User: The target is a universal stress protein from Bradyrhizobium.

Target sequence: MKLIISATDGSEGAERAIAVAAEFARSSKAKVQLVHVGEDGLSSKQLMLLGQFRITEGDALDEISRRLFSRAKEIAEHRGATDIKTLSGGGDPAKVLIETIKTKQADAIVIGRRGRGSLRVFCSAVFLKSCRALRRAS

Starting minibinder sequence: MSFEERPEEIFEKLEREVNSLEELLQLGFDLLDRFDEAFPDEDADYFMIIIIDDGGAIAFFFVEKDGDVFVFEMELKQ

Co-folded model of the target and the binder:
Amino acid sequence: MKLIISATDGSEGAERAIAVAAEFARSSKAKVQLVHVGEDGLSSKQLMLLGQFRITEGDALDEISRRLFSRAKEIAEHRGATDIKTLSGGGDPAKVLIETIKTKQADAIVIGRRGRGSLRVFCSAVFLKSCRALRRAS
Amino acid sequence: MSFEERPEEIFEKLEREVNSLEELLQLGFDLLDRFDEAFPDEDADYFMIIIIDDGGAIAFFFVEKDGDVFVFEMELKQ
């Protein structure tokens, strides 16, 4: 396993998925590709406000991405990932992720959405998964 | 007392044969969207892992609801 994708929208569910992806990457010495798919641009009101400060929409969206990835990298590094790349895309999340999988030749993708479940639930699920993957590989 | 749709029932309604990684990923997003609709108060936790191999792919869907853990599998065959 060389490359694991983790899709993030900045939610708590996505943060747990990043942690899972980072733990897999640490154990398999894989790279982590963090992907954020922006669904919305800035509103007309936000654009007018930025115009008052001579800030372009592109610059504002870049800063939002930078902050999101800074948090995501912190989570991944805390879980032992050491080779972390970032990618922003727009449009349909499934299409962006498929293109990223193909272009980067990813071996796995981890996606979380939302929820308030415990980390123990994720650890238990990953353990069960590892057991099934081992049986299949043999 | 309330009666909620069970994760197995949701999976069974959406489960379908898929013939490409794109279809498998779209099925996964459809399932996550349906869980969002079924569990609107964030009292459940769920995520998806897809492992990709030369011969195909396997998607695993994890749901935690009321302390119970559910795991569903979908395989993409070449």

Expert: Every structure described here, and every gain, loss or lack of change, is a computational estimate rather than a measurement.

User: What does Leu32→Ile + Asp45→Tyr + Ile49→Phe + Phe60→Glu do to the binder?

Expert: Predicted binding is much weaker. On the binder's first strand, Tyr45 reaches target Gly13 but cannot keep aspartate's salt bridge with target Arg16. Helix position 32 loses target Ile111, Phe49 adds target Ser130, and Glu60 only grazes that serine. No single substitution can be blamed, and the starting design remains the parent.

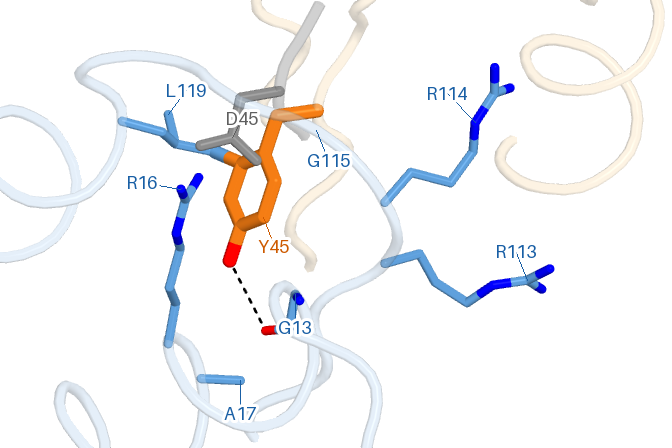
Asp45→Tyr near target Gly13, Arg16 and Gly115, with the old side chain gray, the new one orange and target residues blue. Only one of the repeated predictions is pictured each time, with dashes for its possible hydrogen bonds; the discussion ignores those that don't recur across predictions.

User: How about Phe47→Asp + Val69→Thr?

Expert: This ranks worse. Asp47, on the first strand, gains a salt bridge with target Arg16 and still touches target Phe122, while position 69 stays out of contact. The new charge pair may not repay the cost of partly burying a carboxylate.

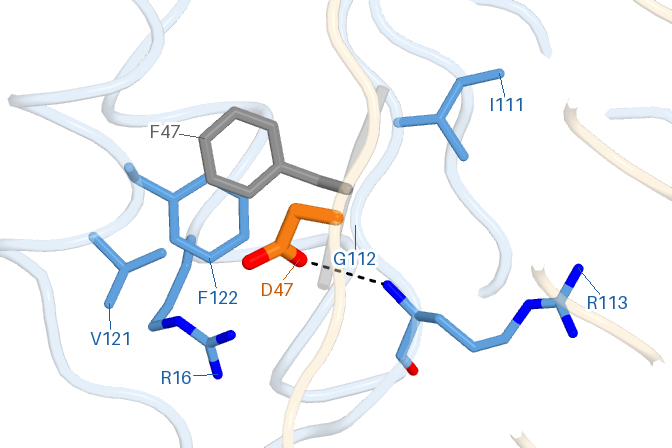
Phe47→Asp with target Arg16, Gly112 and Phe122.

User: And Phe47→Met + Val69→Glu, at the same positions?

Expert: The pair is predicted to be advantageous and is carried forward. Where Phe47 touched target Phe122, Met47 settles among target Arg16, Ala17, Val20, Val110 and Cys123. Glu69, on the third strand, now meets target Phe122. A flexible, nonpolar chain plausibly suits this largely hydrophobic pocket, though either substitution may contribute.

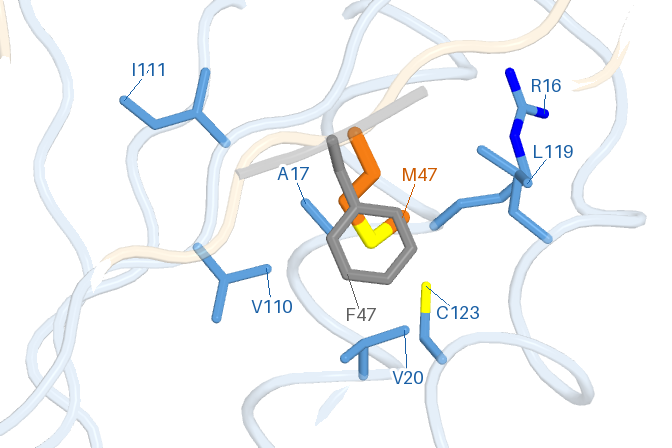
Phe47→Met among target Arg16, Ala17, Val20, Val110 and Cys123.

User: What happens with Leu32→Arg + Glu42→Arg?

Expert: The design is expected to be a far weaker binder. Arg32 gives up leucine's packing against target Arg113, and loop residue Arg42 merely brushes it. Salt bridges from binder Asp33 and Asp36 to target Arg113 and Arg114 disappear. Added positive charge probably sits poorly beside this arginine-rich stretch.

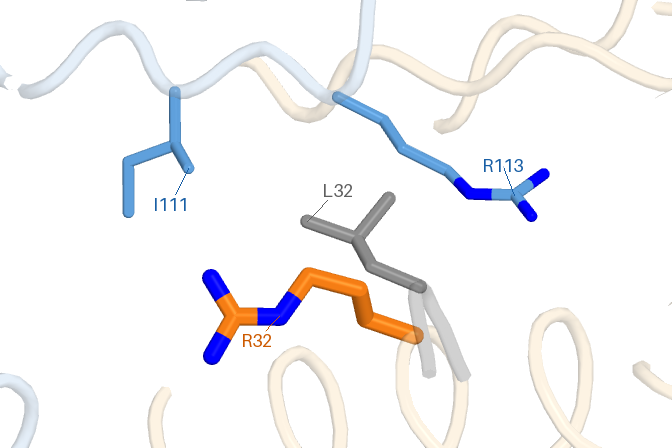
Leu32→Arg beside target Ile111 and Arg113.

User: What about Asp36→Glu + Ala44→Phe?

Expert: Predicted binding is stronger, so this becomes the parent. Loop residue Phe44 keeps the backbone hydrogen bond to target Gly115 and adds packing against target Arg114, whose long side chain can support an aromatic ring. On the helix, Glu36 retains the salt bridge to target Arg114 but drops the one to Arg113. The new packing may outweigh that loss.

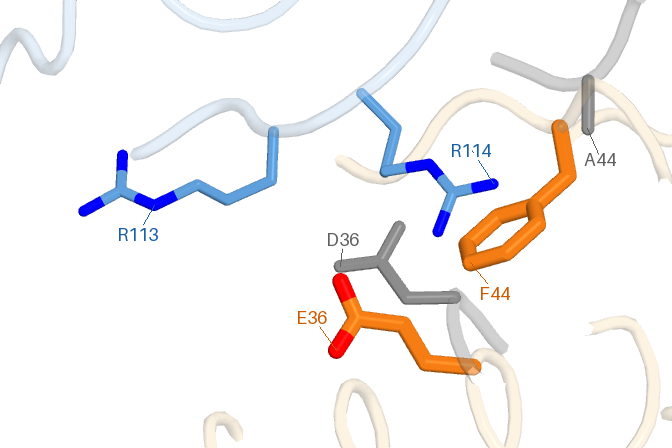
Asp36→Glu + Ala44→Phe near target Arg113 and Arg114.

User: How does Leu32→Ala + Phe39→Trp + Tyr46→Leu + Ile51→Val fare?

Expert: It ranks worse than the parent. Ala32 and Leu46 maintain contact with target Arg113, and Trp39 only skims target Arg114. Strand residue 51 trades target Ser130 and Ala133 for Phe127 and Cys131. Binder Glu36 loses its salt bridge while Asp33 regains one, so the contacts offer no clear cause.

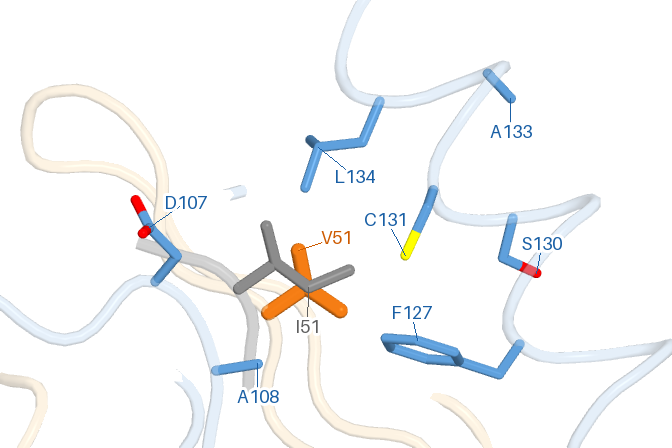
Ile51→Val near target Phe127, Cys131 and Leu134.

User: And Glu36→Phe + Tyr46→Phe?

Expert: These are predicted to be damaging. Phe46 preserves the backbone hydrogen bond to target Arg113, which needs no hydroxyl. Phe36, however, cannot form a salt bridge with target Arg114, and binder Phe44 also loses its packing there. A looser hold on that arginine is a plausible explanation.

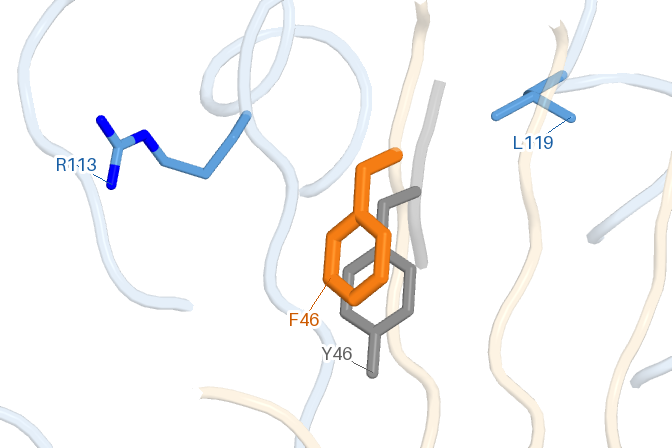
Tyr46→Phe with target Arg113 and Leu119.

User: What comes of Asp43→Glu + Asp45→Ala + Ile51→Phe + Phe60→Tyr?

Expert: This is expected to be a stronger binder, and all four substitutions enter the parent. Positions 43 and 45 surrender salt bridges to target Arg116 and Arg16, respectively. Phe51 leaves target Ser130, Ala133 and Leu134 for Met1, Phe24, Ala108 and Phe127. On the second strand, position 60 moves from target Ala133 to Val126, and unchanged Phe62 gains target Leu119 and Cys123. Better nonpolar packing seems to outweigh the lost charge pairs.

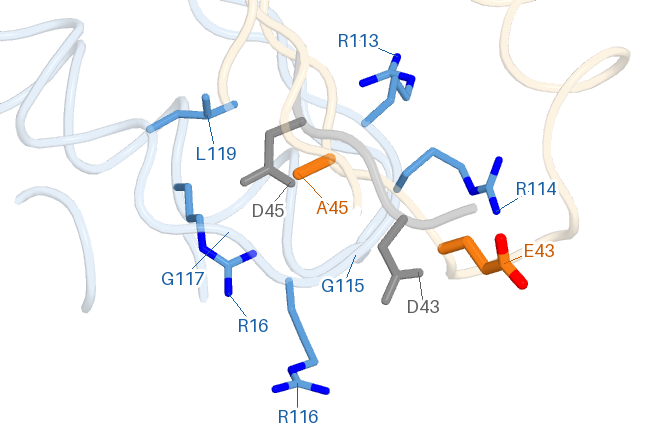
Asp43→Glu + Asp45→Ala near target Arg16 and the Arg113 to Gly117 stretch.

User: What does Pro40→Lys + Glu69→Asp do?

Expert: Predicted binding is far weaker, and the binder shifts. The shorter Asp69 loses glutamate's contacts with target Leu119 and Phe122, suggesting that reach matters, since the charge is unchanged. Position 40 makes no lasting contact either way, but removing proline could loosen the binder's loop.

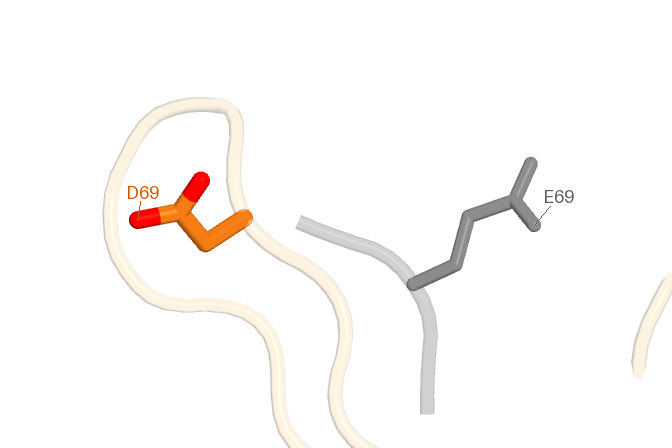
Glu69→Asp, with the old binder overlaid on the new pose and no target residue near enough to draw.

User: How about Phe44→Ala + Met48→Ala + Glu64→Ala + Phe70→Tyr?

Expert: The set ranks much worse. Ala44 loses packing against target Arg114. Ala48 keeps its backbone hydrogen bond to target Ile111 but loses the side-chain contact. Ala64, on the second strand, cannot make glutamate's hydrogen bond to the backbone of target Ser118, and position 70 remains away from the target. The alanines probably leave the interface underfilled.

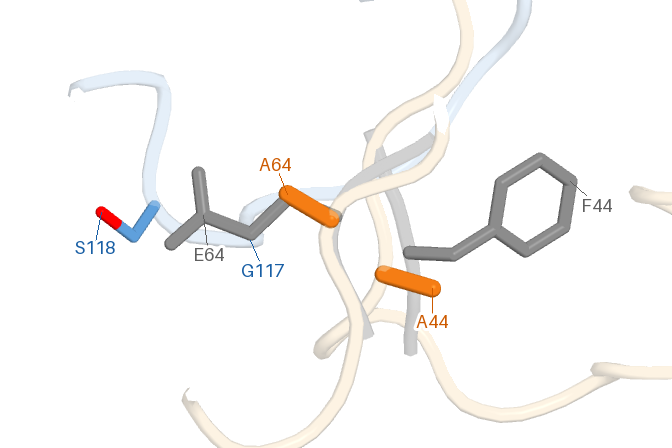
Phe44→Ala + Glu64→Ala with target Gly117 and Ser118, the old binder overlaid on the new pose.

User: And Phe62→Trp + Glu64→Tyr?

Expert: Together they are predicted to be severely damaging. Phe62 lay against target Leu119, Phe122, Cys123 and Val126, while Glu64 held the target's Gly117 to Leu119 segment. Neither replacement keeps a stable contact, and the binder moves. The larger side chains may not fit against this surface.

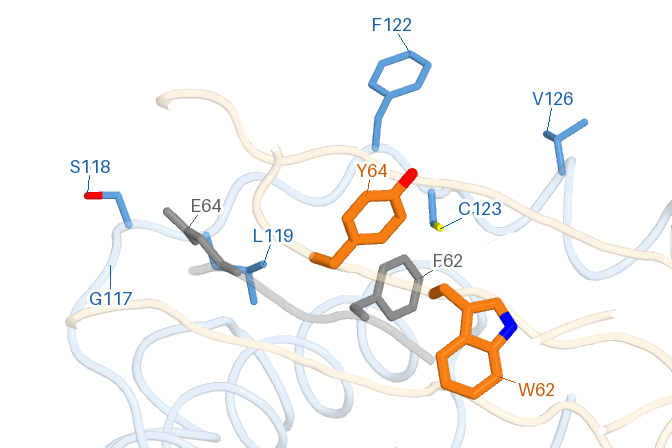
Phe62→Trp + Glu64→Tyr near target Ser118, Leu119, Phe122 and Val126.

User: What happens with Leu21→Lys + Ile52→Asn?

Expert: Predicted binding is weaker. Helix residue Leu21 covered target Ile98 and Ile101, whereas lysine only grazes Ile98. At the far end of the first strand, Asn52 loses both the packing against target Ile101 and the backbone hydrogen bond to target Asp107. The binder shifts, consistent with polar groups being a poor match for this greasy patch.

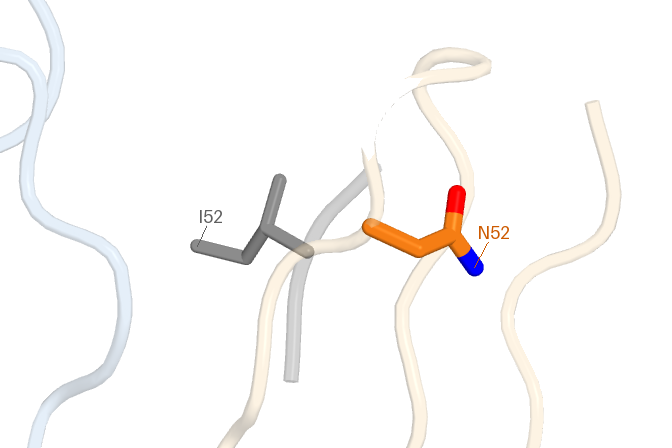
Ile52→Asn, with the old binder overlaid on the new pose and no target residue within drawing range.

User: What about just Phe44→Ala + Met48→Ala?

Expert: This ranks far worse, so the pair suffices for a large loss without changes at 64 and 70. Ala44 only brushes the target's Arg114 to Arg116 loop. Ala48 again keeps the backbone bond to target Ile111 without packing against it. Strand pairing apparently needs side-chain support, though the two positions' shares remain unresolved.

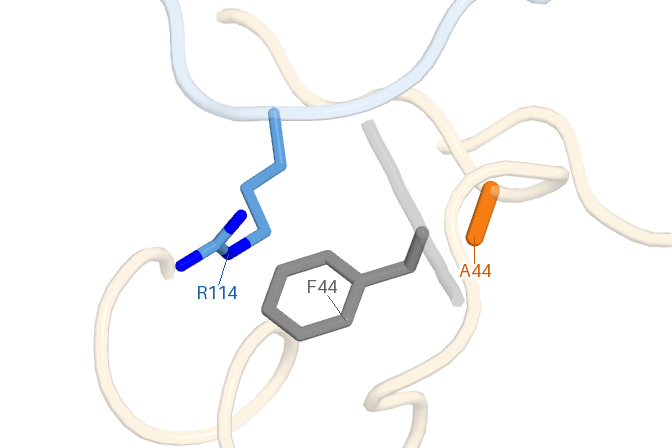
Phe44→Ala beside target Arg114.

User: How does Leu21→Ala + Glu22→Arg + Glu42→Met + Glu64→Lys do?

Expert: It is expected to be a much weaker binder. Ala21 loses target Ile98 and Ile101, and neighboring Arg22 brings positive charge close to target Lys102. Met42 loses a faint contact with target Arg114, and Lys64 lets go of the target's Ser118 region. Lost packing and repulsion may both contribute to the altered pose.

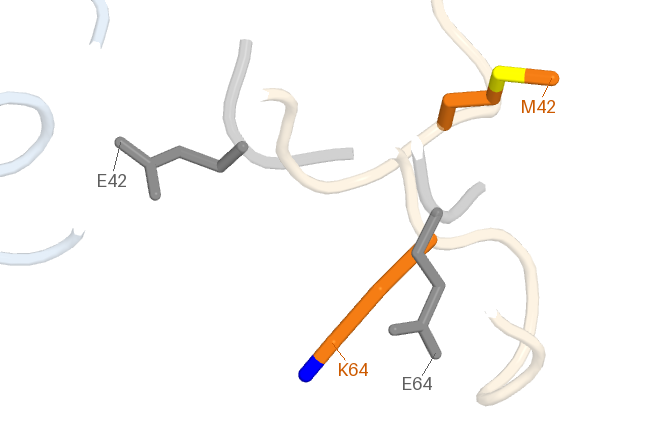
Glu42→Met + Glu64→Lys, with the old binder overlaid on the new pose and no target residue close enough to show.

User: And Tyr46→Leu + Ile52→Ser + Glu64→Gln + Glu69→Tyr?

Expert: Predicted binding is much weaker. Ser52 and Gln64 lose their predecessors' contacts, and Tyr69 keeps target Phe122 but not Leu119. Leu46 leaves target Arg113 for Ala17, Val20 and Val110, the pocket binder Met47 occupied, while Met47 now bonds to the backbone of target Ile111. This suggests the strand has slipped out of register.

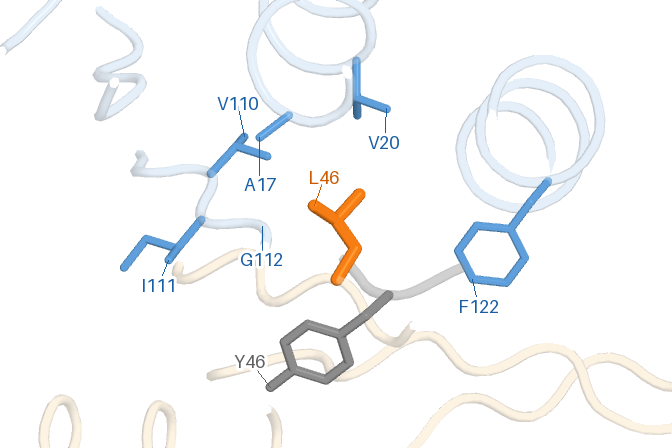
Tyr46→Leu near target Ala17, Val20 and Val110, the old binder overlaid on the new pose.

User: What comes of Glu42→Tyr + Ile50→Met + Tyr60→Phe + Val63→Thr?

Expert: The combination is predicted to be highly damaging. Ile50 had both packed against and hydrogen-bonded to target Ile109, but Met50 only skims target Met1, Asp107 and Ala108. Phe60 loses target Val126, positions 42 and 63 lose faint contacts, and the binder is displaced. Isoleucine's branched side chain favors strands, so its removal may weaken the pairing.

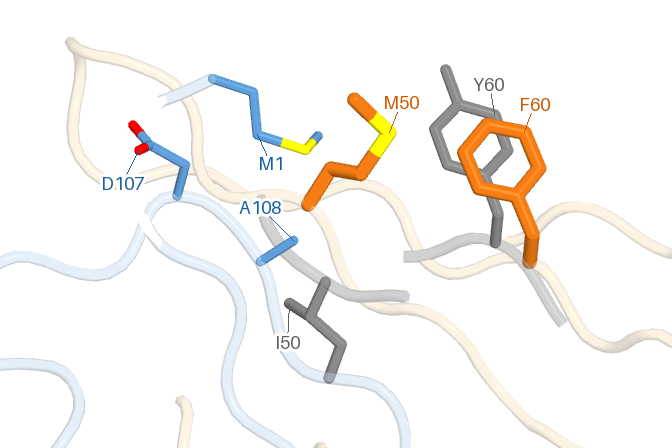
Ile50→Met + Tyr60→Phe with target Met1, Asp107 and Ala108, the old binder overlaid on the new pose.

User: How about Asp41→Leu + Ile52→Val?

Expert: This ranks worse. Val52 keeps the backbone bond to target Asp107 but, being one carbon smaller, no longer packs against target Ile101. Loop residue Leu41 adds only a glancing contact with target Arg114. Every replacement at 52 loses that isoleucine contact, which hints that it matters, though none is tested alone.

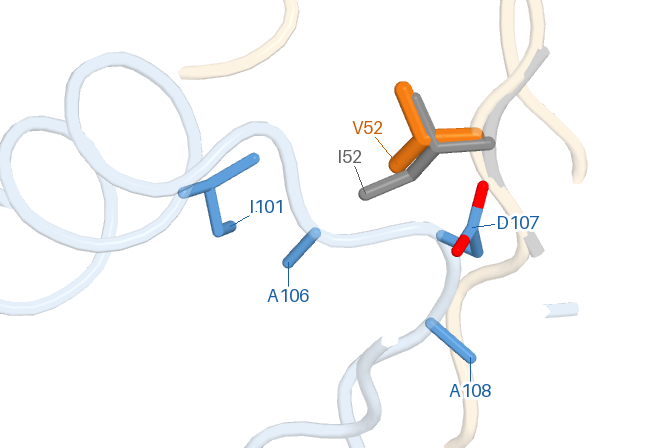
Ile52→Val near target Ile101, Ala106, Asp107 and Ala108.

User: What does Phe29→Val + Leu32→Lys do?

Expert: Predicted binding is far weaker, with a different pose altogether. Helix residue Phe29 nestled among target Pro93, Ala94, Leu97 and Ile111, whereas Val29 lands on target Met1 and Phe24. Lys32 moves from target Arg113 to Met1. Shrinking the aromatic anchor and adding positive charge near an arginine could each dislodge the helix.

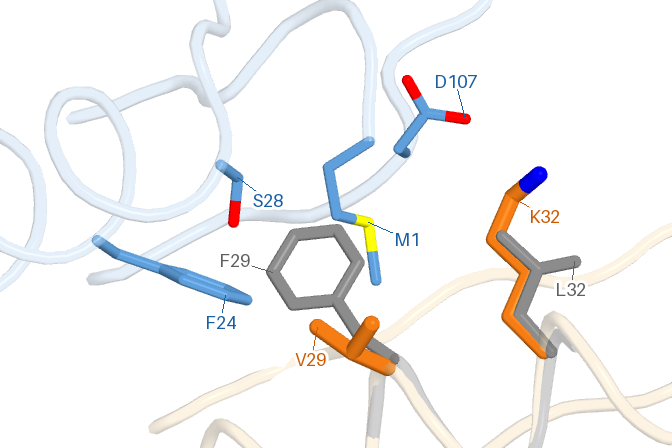
Phe29→Val + Leu32→Lys near target Met1 and Phe24, the old binder overlaid on the new pose.

User: Which design is best overall?

Expert: The parent formed in the eighth trial, which ranks far better than the start and has a confidently predicted interface. It carries Asp36→Glu + Asp43→Glu + Ala44→Phe + Asp45→Ala + Phe47→Met + Ile51→Phe + Phe60→Tyr + Val69→Glu.

Final sequence: MSFEERPEEIFEKLEREVNSLEELLQLGFDLLDRFEEAFPDEEFAYMMIIFIDDGGAIAYFFVEKDGDEFVFEMELKQ

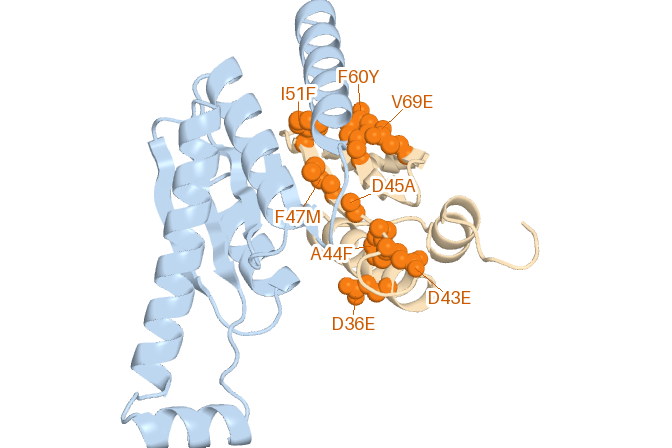
The whole final complex, with the target pale blue, the binder pale orange and side chains that differ from the start as orange spheres.

User: So what does this target want from a binder?

Expert: The predictions favor a strand that pairs, through binder positions 46, 48, 50 and 52, with the backbone of target Arg113, Ile111, Ile109 and Asp107. Its side chains are best kept substantial and hydrophobic: flexible Met47 toward target Val20 and Val110, Met48 against Ile111, branched Ile50 and Ile52 against Ile109 and Ile101, and Ile49 and aromatic Phe51 by Phe24.

Alongside it, the helix's nonpolar Leu21, Leu25 and Phe29 cover the target's Pro93 to Ile101 surface, while Leu32 and Phe44 rest against target Arg113 and Arg114. Aromatic Tyr60 and Phe62, with the long, acidic Glu64 and Glu69, hold the target's Gly117 to Val126 region.

The predictions disfavor shrinking the hydrophobic anchors or making them polar, enlarging 62 and 64 together, and adding positive charge near target Arg113, Arg114 or Lys102. Close nonpolar packing appears to count for more than extra salt bridges, although these preferences are all inferred from substitutions made in groups.